Changing a minibinder against a Vagococcus DUF3958 family protein

The target is a DUF3958 family protein from Vagococcus, possibly just one domain of it.

Target sequence: MEQWDELHQKEQKLLEKEDRLNREIKQVRQIKDLYEAHFNESGDFMSELHHTFYKNDGNYIYESIRDDYLHESRKIINGLDEDEEALICAKKQVQQEITTVFEEKKKVALEEASYER

Starting binder sequence: MSRLERRLEEWKRYKERAKKIAEHFLKDAPEPTEKQIEKLAKLGETPDDIEEILEELLAEEEAEEAAEQ

Predicted starting complex, target first:
């Protein structure tokens, strides 16, 4: 009984951690989708502005600022991809721990039932 | 620095670059259209829901770190 109660409490904490990871993954995916939509629209607009000014400027200052803008937008998307991958990996590890604890709970319950008749 | 704080700093730099692009185009633009002016104003703005989601994620991360200490 004390072994089973400890395992049950550990299982409950792991289930809570999995729930938090699921919410974080969903939120990271939402943020990534919103940024991607914004950057696609902005990228199309940046191409439109480039065509407007290409003949006037030649290219130096506009292209430098545009490249910095595009670089920062890629850093945001790449960082969110890394965050999602890390959260998915952490979730898989928690799921494996939950399975292990569940099987240990069953083993302890079966052993205690065989003694008590 | 937490990963979410890092994302907020990257967003801040992105907004600075977008502001410089808008300033450059307005200085050299020969009569921008109303649609172009609207898009320039939105270029560096945070999409409506992102700041709220980032703040919730940051608050949840801080609470998780405090509980683990």
């Amino acid at each position: 009984m004390e072994q089973w109660d400890e395992l049950h409490q550990k299982e409950q904490k792991l289930l809570e951690k999995e729930d938090r990871l699921n919410r974080e993954i969903k939120q990271v995916r939402q943020i990534k989708d919103l940024y991607e939509a914004h950057f696609n629209e902005s990228g199309d607009f940046m191409s439109e502005l480039h065509h407007t000014f290409y003949k006037n400027d030649g290219n130096y200052i506009y292209e430098s600022i545009r490249d910095d803008y595009l670089h920062e937008s890629r850093k945001i998307i790449n960082g969110l991809d890394e965050d999602e991958e890390a959260l998915i990996c952490a979730k898989k590890q928690v799921q494996q721990e939950i399975t292990t604890v569940f099987e240990e709970k069953k083993k302890v319950a079966l052993e205690e039932a065989s003694y008590e008749r | 620095m937490s990963r979410l704080e890092r994302r907020l700093e990257e967003w801040k730099r992105y907004k600075e670059r977008a502001k410089k692009i808008a300033e450059h185009f307005l200085k050299d633009a020969p009569e921008p259209t109303e649609k172009q002016i609207e898009k320039l104003a939105k270029l560096g703005e945070t999409p409506d829901d992102i700041e709220e989601i980032l703040e919730e994620l940051l608050a949840e991360e801080e609470a998780e770190e405090a509980a683990e200490q």

Every structure here is modeled, and every verdict on binding is a prediction from those models, not a measurement.

Step 1. Q: Judge the F25L variant: does predicted binding drop? A: No, it holds steady. Neither phenylalanine nor leucine at this position in the binder's first helix gives a reliable model of the complex, so there are no contacts to compare. The starting design remains the incumbent.

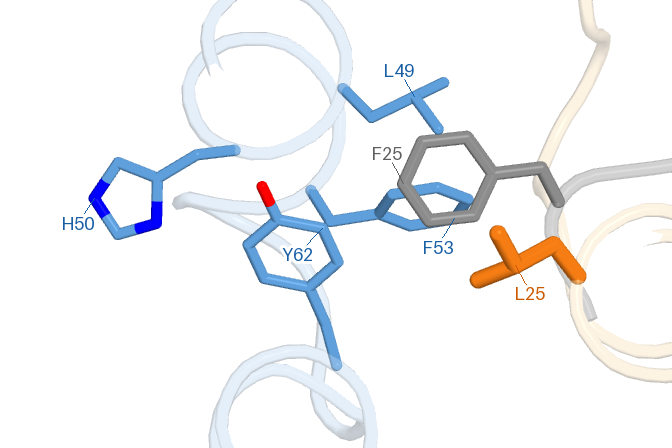
F25L near target L49, H50, F53 and Y62, with the old side chain gray, the new one orange and the target's residues blue. Only one of the repeated predictions is pictured each time, with dashes for its possible hydrogen bonds; the text goes by what most predictions agree on, which may be fewer bonds.

Step 2. Q: How does R17A rate as a change to the binder? A: Highly beneficial, the model predicts. A well-defined complex appears, with the binder's A17, in the first helix, resting against target Y69. The long, charged arginine may have kept the helix from settling onto that ring. R17A becomes the incumbent.

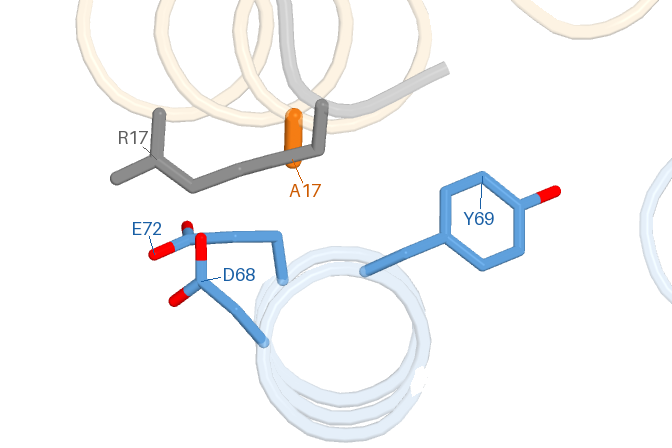
R17A with target D68, Y69 and E72.

Step 3. Q: Would Y14S help or hurt the interaction? A: Hurt, and badly, by prediction. The binder's Y14, in the first helix, hydrogen-bonds to target H38 and Y69 and packs against F39, Y69, E72, S73 and I76. With serine, the model no longer places the binder reliably, probably because so small a residue cannot fill the ring's space. Tyrosine stays.

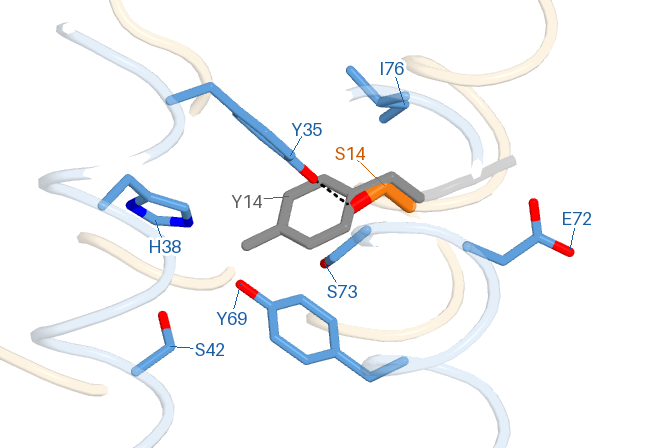
Y14S among target H38, Y69, E72, S73 and I76.

Step 4. Q: How does I21V/A29G compare with the incumbent? A: It is predicted to outperform it. In the binder's first helix, V21 keeps isoleucine's contacts with target M46, I65 and Y69. In the loop, G29 only grazes target F53, which alanine packed against. These contacts do not explain the gain, and neither change can be credited alone. Both are carried forward.

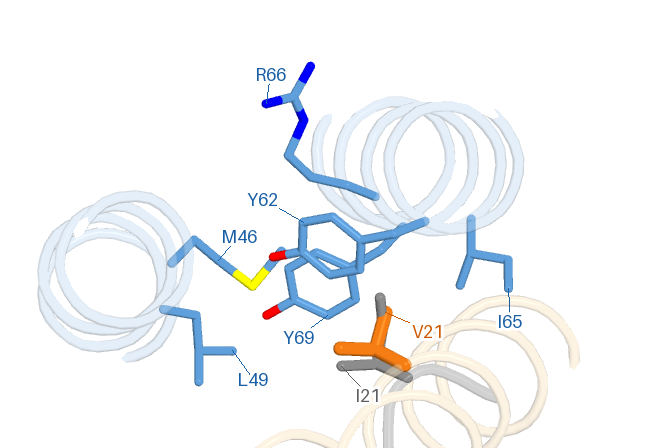
I21V with target M46, I65 and Y69.

Step 5. Q: Does predicted binding drop with H24Y? A: No, it stays about level. The binder's H24, in the first helix, lies against target I61, Y62 and I65. Tyrosine keeps these and also reaches F53, while binder E64 gains a salt bridge to target K17. The added contacts bring no clear benefit, and histidine is retained.

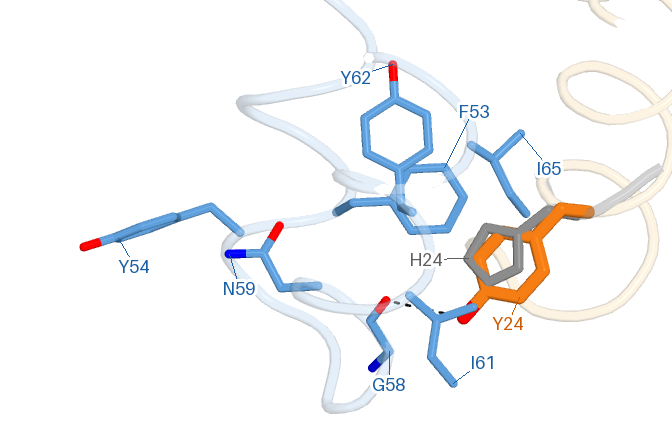
H24Y with target F53, I61, Y62 and I65.

Step 6. Q: How does Y14F rate? A: Harmful, according to the model. Phenylalanine preserves the ring's packing but lacks the hydroxyl that bonds to target H38 and Y69. Losing those bonds plausibly costs something in this design, although binder L43 gains a backbone hydrogen bond to target Y69. The setback is smaller than with serine, suggesting that the ring matters most. The incumbent stands.

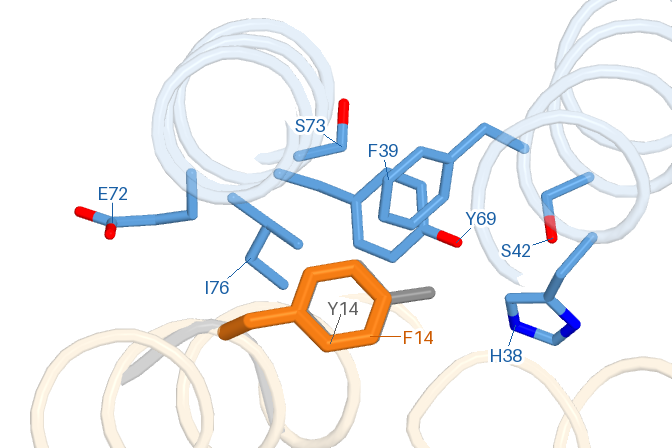
Y14F among target H38, F39, Y69, E72 and I76.

Step 7. Q: Would I50V/L57I help or hurt? A: Neither, really, in the prediction. Both positions lie in the binder's second helix. V50 covers target I31, L34 and Y35 as isoleucine does, while I57 keeps target Q27 but loses E24. Binder Q36 also gives up its hydrogen bond to target E48. These conservative swaps seem tolerated together, but are not adopted.

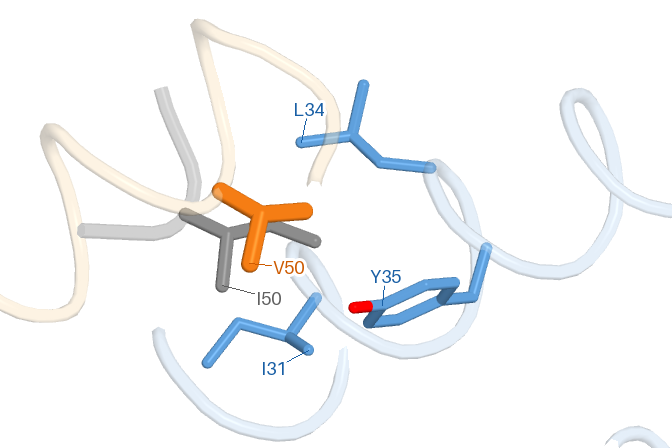
I50V with target I31, L34 and Y35.

Step 8. Q: How does I50Y measure up to the incumbent? A: It is predicted to underperform. Tyrosine keeps target I31 but trades L34 and Y35 for L80, and binder W11 loses its contact with target I31. The large ring with its polar tip may fit this mostly nonpolar patch poorly and shift the binder. Isoleucine stays.

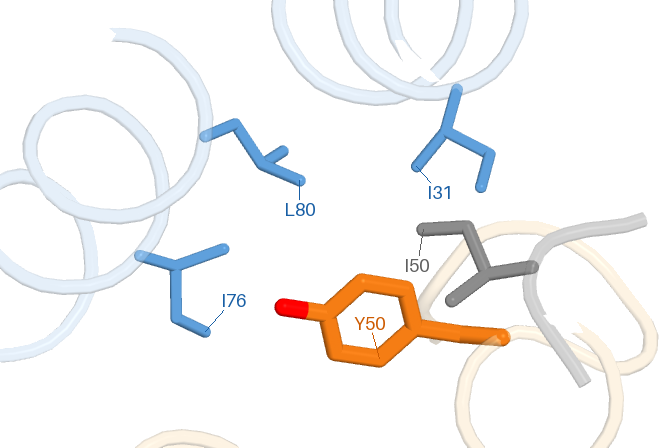
I50Y with target I31, I76 and L80, the old binder laid onto the new pose.

Step 9. Q: Judge the L40H variant: does predicted binding drop? A: Yes, it drops. The binder's L40, in the second helix, packs against target F45, which the more polar histidine hardly reaches. Farther off, binder R3 switches its salt bridge from target D83 to E24, and binder R7 loses its hydrogen bond to the backbone of target G79. Poorer nonpolar packing may unsettle the wider interface. The change is discarded.

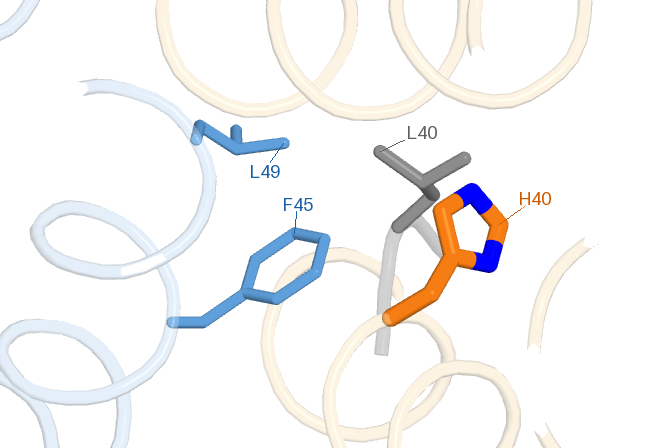
L40H with target F45 and L49.

Step 10. Q: How does P47A rate? A: Beneficial, the model predicts. This position in the binder's second helix makes little contact: proline brushes target Y35, and alanine brushes H38. Elsewhere, binder L4, R7 and E10 gain packing on target Q27, L80 and I76 respectively, although binder Y14 loses its hydrogen bond to target Y69. Replacing the rigid proline may let the helices sit more comfortably. P47A joins the incumbent.

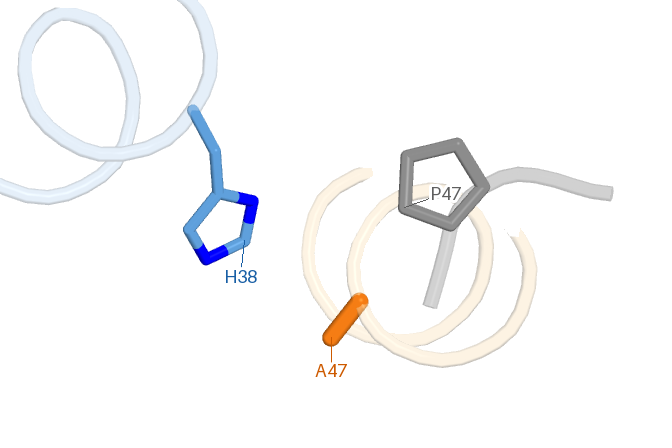
P47A near target H38, the old binder laid onto the new pose.

Step 11. Q: Would H24Q/I50F help or hurt? A: Neither, by prediction. The binder's Q24 keeps target Y62 and I65 but loses F53 and I61. Binder F50 holds isoleucine's current contacts with target L34, Y35 and H38 and adds a backbone hydrogen bond to Y35. A ring can evidently fit here, though the two changes may offset each other. Neither is kept.

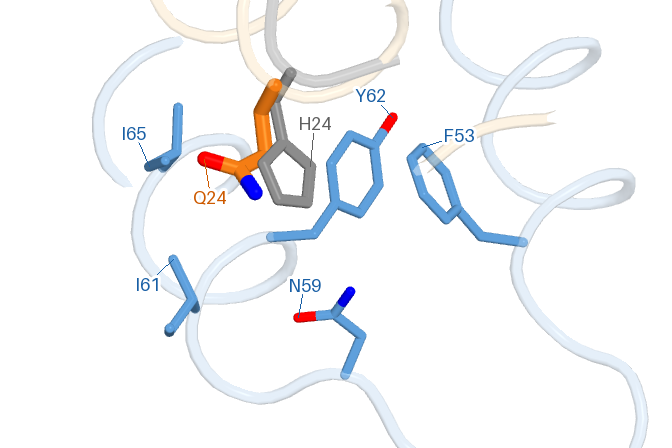
H24Q with target F53, I61, Y62 and I65.

Step 12. Q: How does R3H compare with the incumbent? A: It is predicted to fall short. Near the start of the binder's first helix, R3 packs against target D83 and L87 and forms a salt bridge with D83. Histidine instead touches and hydrogen-bonds to target Q27. Shorter and mostly uncharged, it is probably a poor substitute beside the target's acidic side chains. Arginine stays.

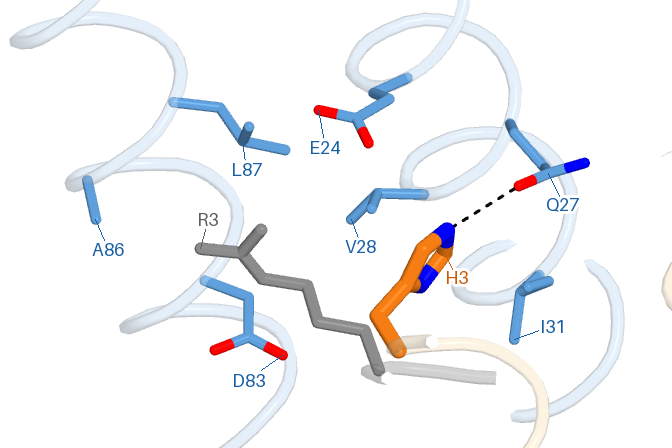
R3H with target E24, Q27, D83 and L87.

Step 13. Q: Does predicted binding drop with F25Y/I53R? A: Yes, it falls. The binder's Y25 still packs against target L49 and F53, and binder R53, in the second helix, still meets target L34. Both changes bring polar groups to nonpolar partners, which may be the cost, but the unchanged contacts cannot show which is responsible. The pair is dropped.

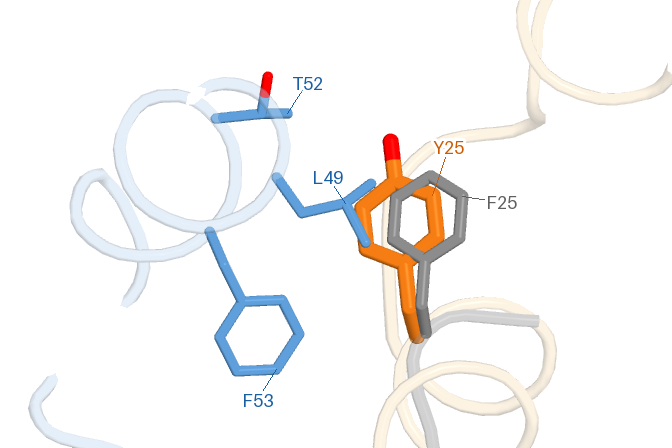
F25Y with target L49, T52 and F53.

Step 14. Q: How does W11Q/R13E rate? A: Beneficial, according to the model. In the binder's first helix, W11 packs against target Y35, H38 and F39, whereas Q11 touches only Y35 and hydrogen-bonds to it. Binder R13 pairs with target E72 but sits near the like-charged K75. Glutamate reverses this, pairing with K75 and sitting near E72. Binder R3 also loses its salt bridge to target D83 and gains a hydrogen bond to Q27. The new polar pairings may suit this surface better, but the two changes cannot be separated. Both enter the incumbent.

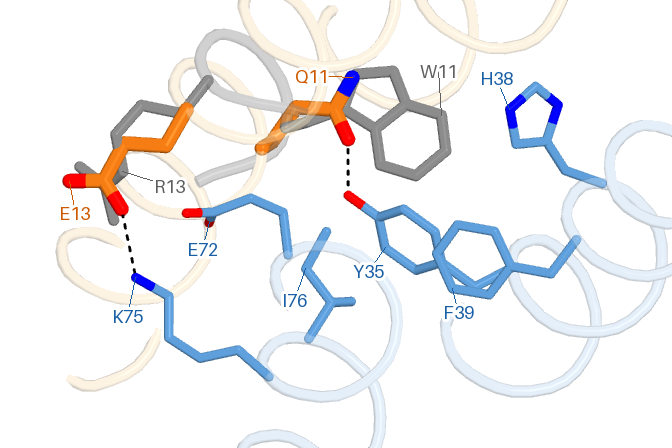
W11Q/R13E with target Y35, H38, F39, E72 and K75.

Step 15. Q: Would Y14F help or hurt this incumbent? A: Neither, the model predicts. Phenylalanine again gives up the hydrogen bonds to target H38 and Y69 while keeping the ring's packing. The contacts do not show why this is tolerated now and not in step 6. The ring seems to be the constant need, with the hydroxyl's value depending on the rest of the binder. Tyrosine is retained.

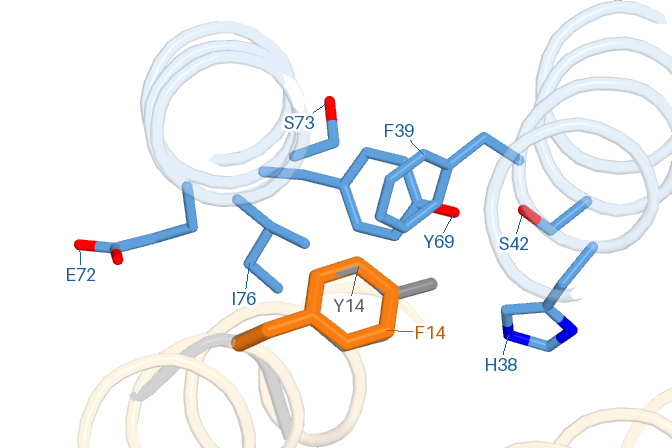
Y14F with target H38, F39, Y69, S73 and I76.

Step 16. Q: How does K39L fare against the incumbent? A: It is predicted to match it. Either side chain in the binder's second helix packs against target F45, so lysine's hydrocarbon stem probably serves as well as leucine. Binder K42 gains a salt bridge to target E41, while binder A17 loses contact with target Y69. Lysine stays.

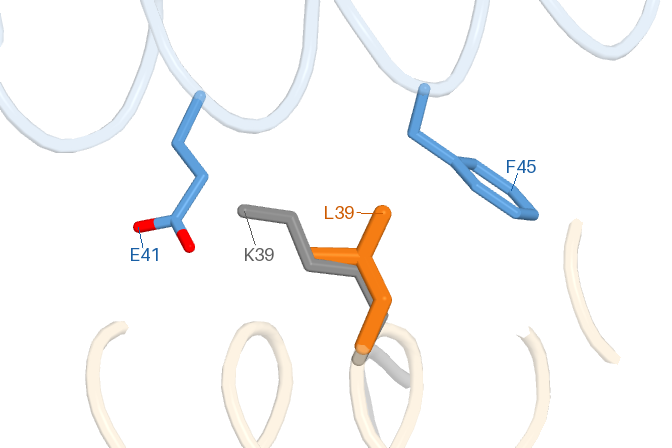
K39L with target E41 and F45.

Step 17. Q: Judge the E68D variant: does predicted binding drop? A: No, it holds steady. At the end of the binder's second helix, E68 forms a salt bridge with target R20, while the shorter aspartate makes no lasting contact. This peripheral pairing appears to contribute little. The incumbent is unchanged.

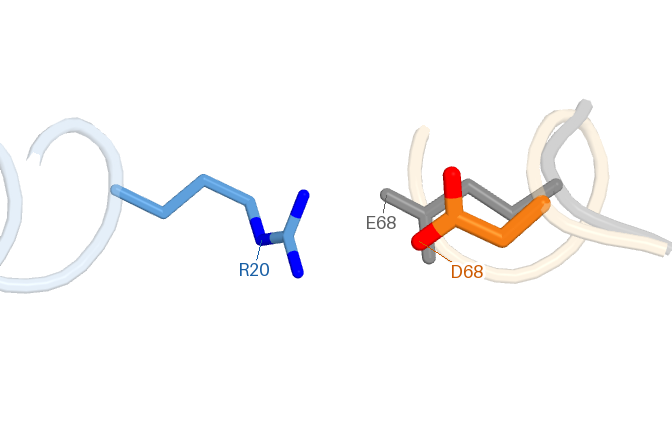
E68D with target R20.

Step 18. Q: How does L43F rate? A: Neutral, by prediction. The binder's L43, in the second helix, touches target H38, E41, S42 and F45. Phenylalanine keeps H38 and S42 but exchanges the others for Y69, and binder K39 gains a salt bridge to target E48. The gains and losses seem to balance, and leucine remains.

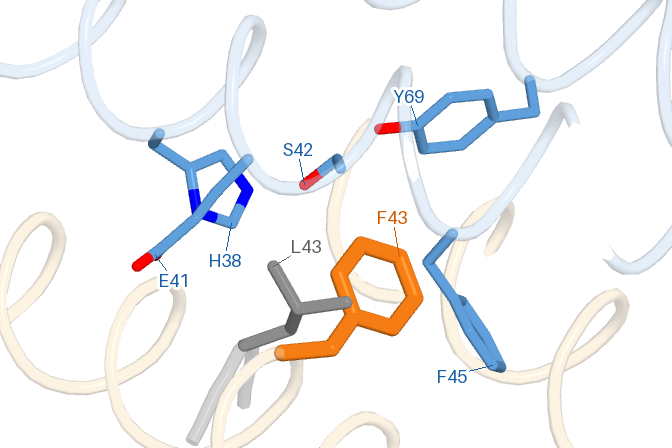
L43F with target H38, E41, S42, F45 and Y69.

Step 19. Q: Would Q36Y help or hurt? A: Neither, really, in the model. The binder's Q36, in the second helix, packs against target F45 and hydrogen-bonds to E48. Tyrosine does both and adds packing against E48 and F53, while binder K35 gains a salt bridge to target E48. The broader contact yields no clear advantage, so glutamine stays.

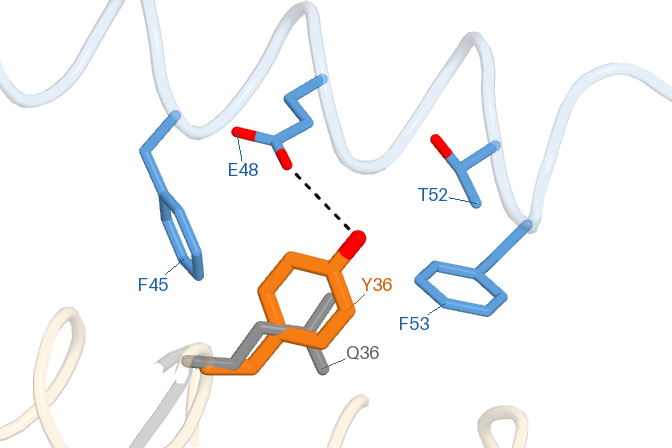
Q36Y with target F45, E48, T52 and F53.

The best design overall carries W11Q/R13E/R17A/I21V/A29G/P47A. It is predicted to bind far better than the start, with a confidently modeled interface.

Final binder sequence: MSRLERRLEEQKEYKEAAKKVAEHFLKDGPEPTEKQIEKLAKLGETADDIEEILEELLAEEEAEEAAEQ

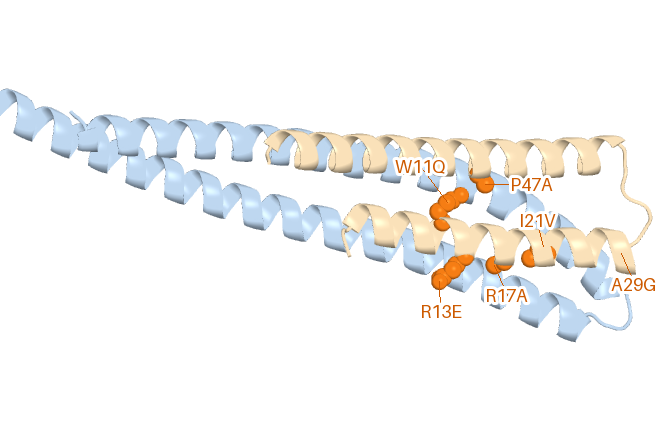
The whole final complex, with the target pale blue, the binder pale orange and side chains that differ from the start as orange spheres.

What does this target want from a binder? Above all, the predictions favor an aromatic ring at binder position 14, among target H38, F39, Y69 and I76, and a small residue at binder position 17, against target Y69. Tyrosine is the safer ring, since phenylalanine matches it in only one of two settings.

Around that center, the models favor nonpolar packing: binder V21 on target M46 and I65, binder F25 on target L49 and F53, binder L40 on target F45, and binder I50 on target L34 and Y35. They prefer alanine to proline at binder position 47. Among polar residues, they favor binder R3 near the target's acidic E24 and D83, and the combination of binder Q11 and E13, facing target Y35 and K75.

The predictions argue against serine at binder position 14, arginine at 17, histidine at 3 or 40, tyrosine at 50, and the F25Y/I53R pair. Binder positions 24, 36, 39, 43 and 68 accept the alternatives tried, and extra contacts alone are not enough to improve predicted binding.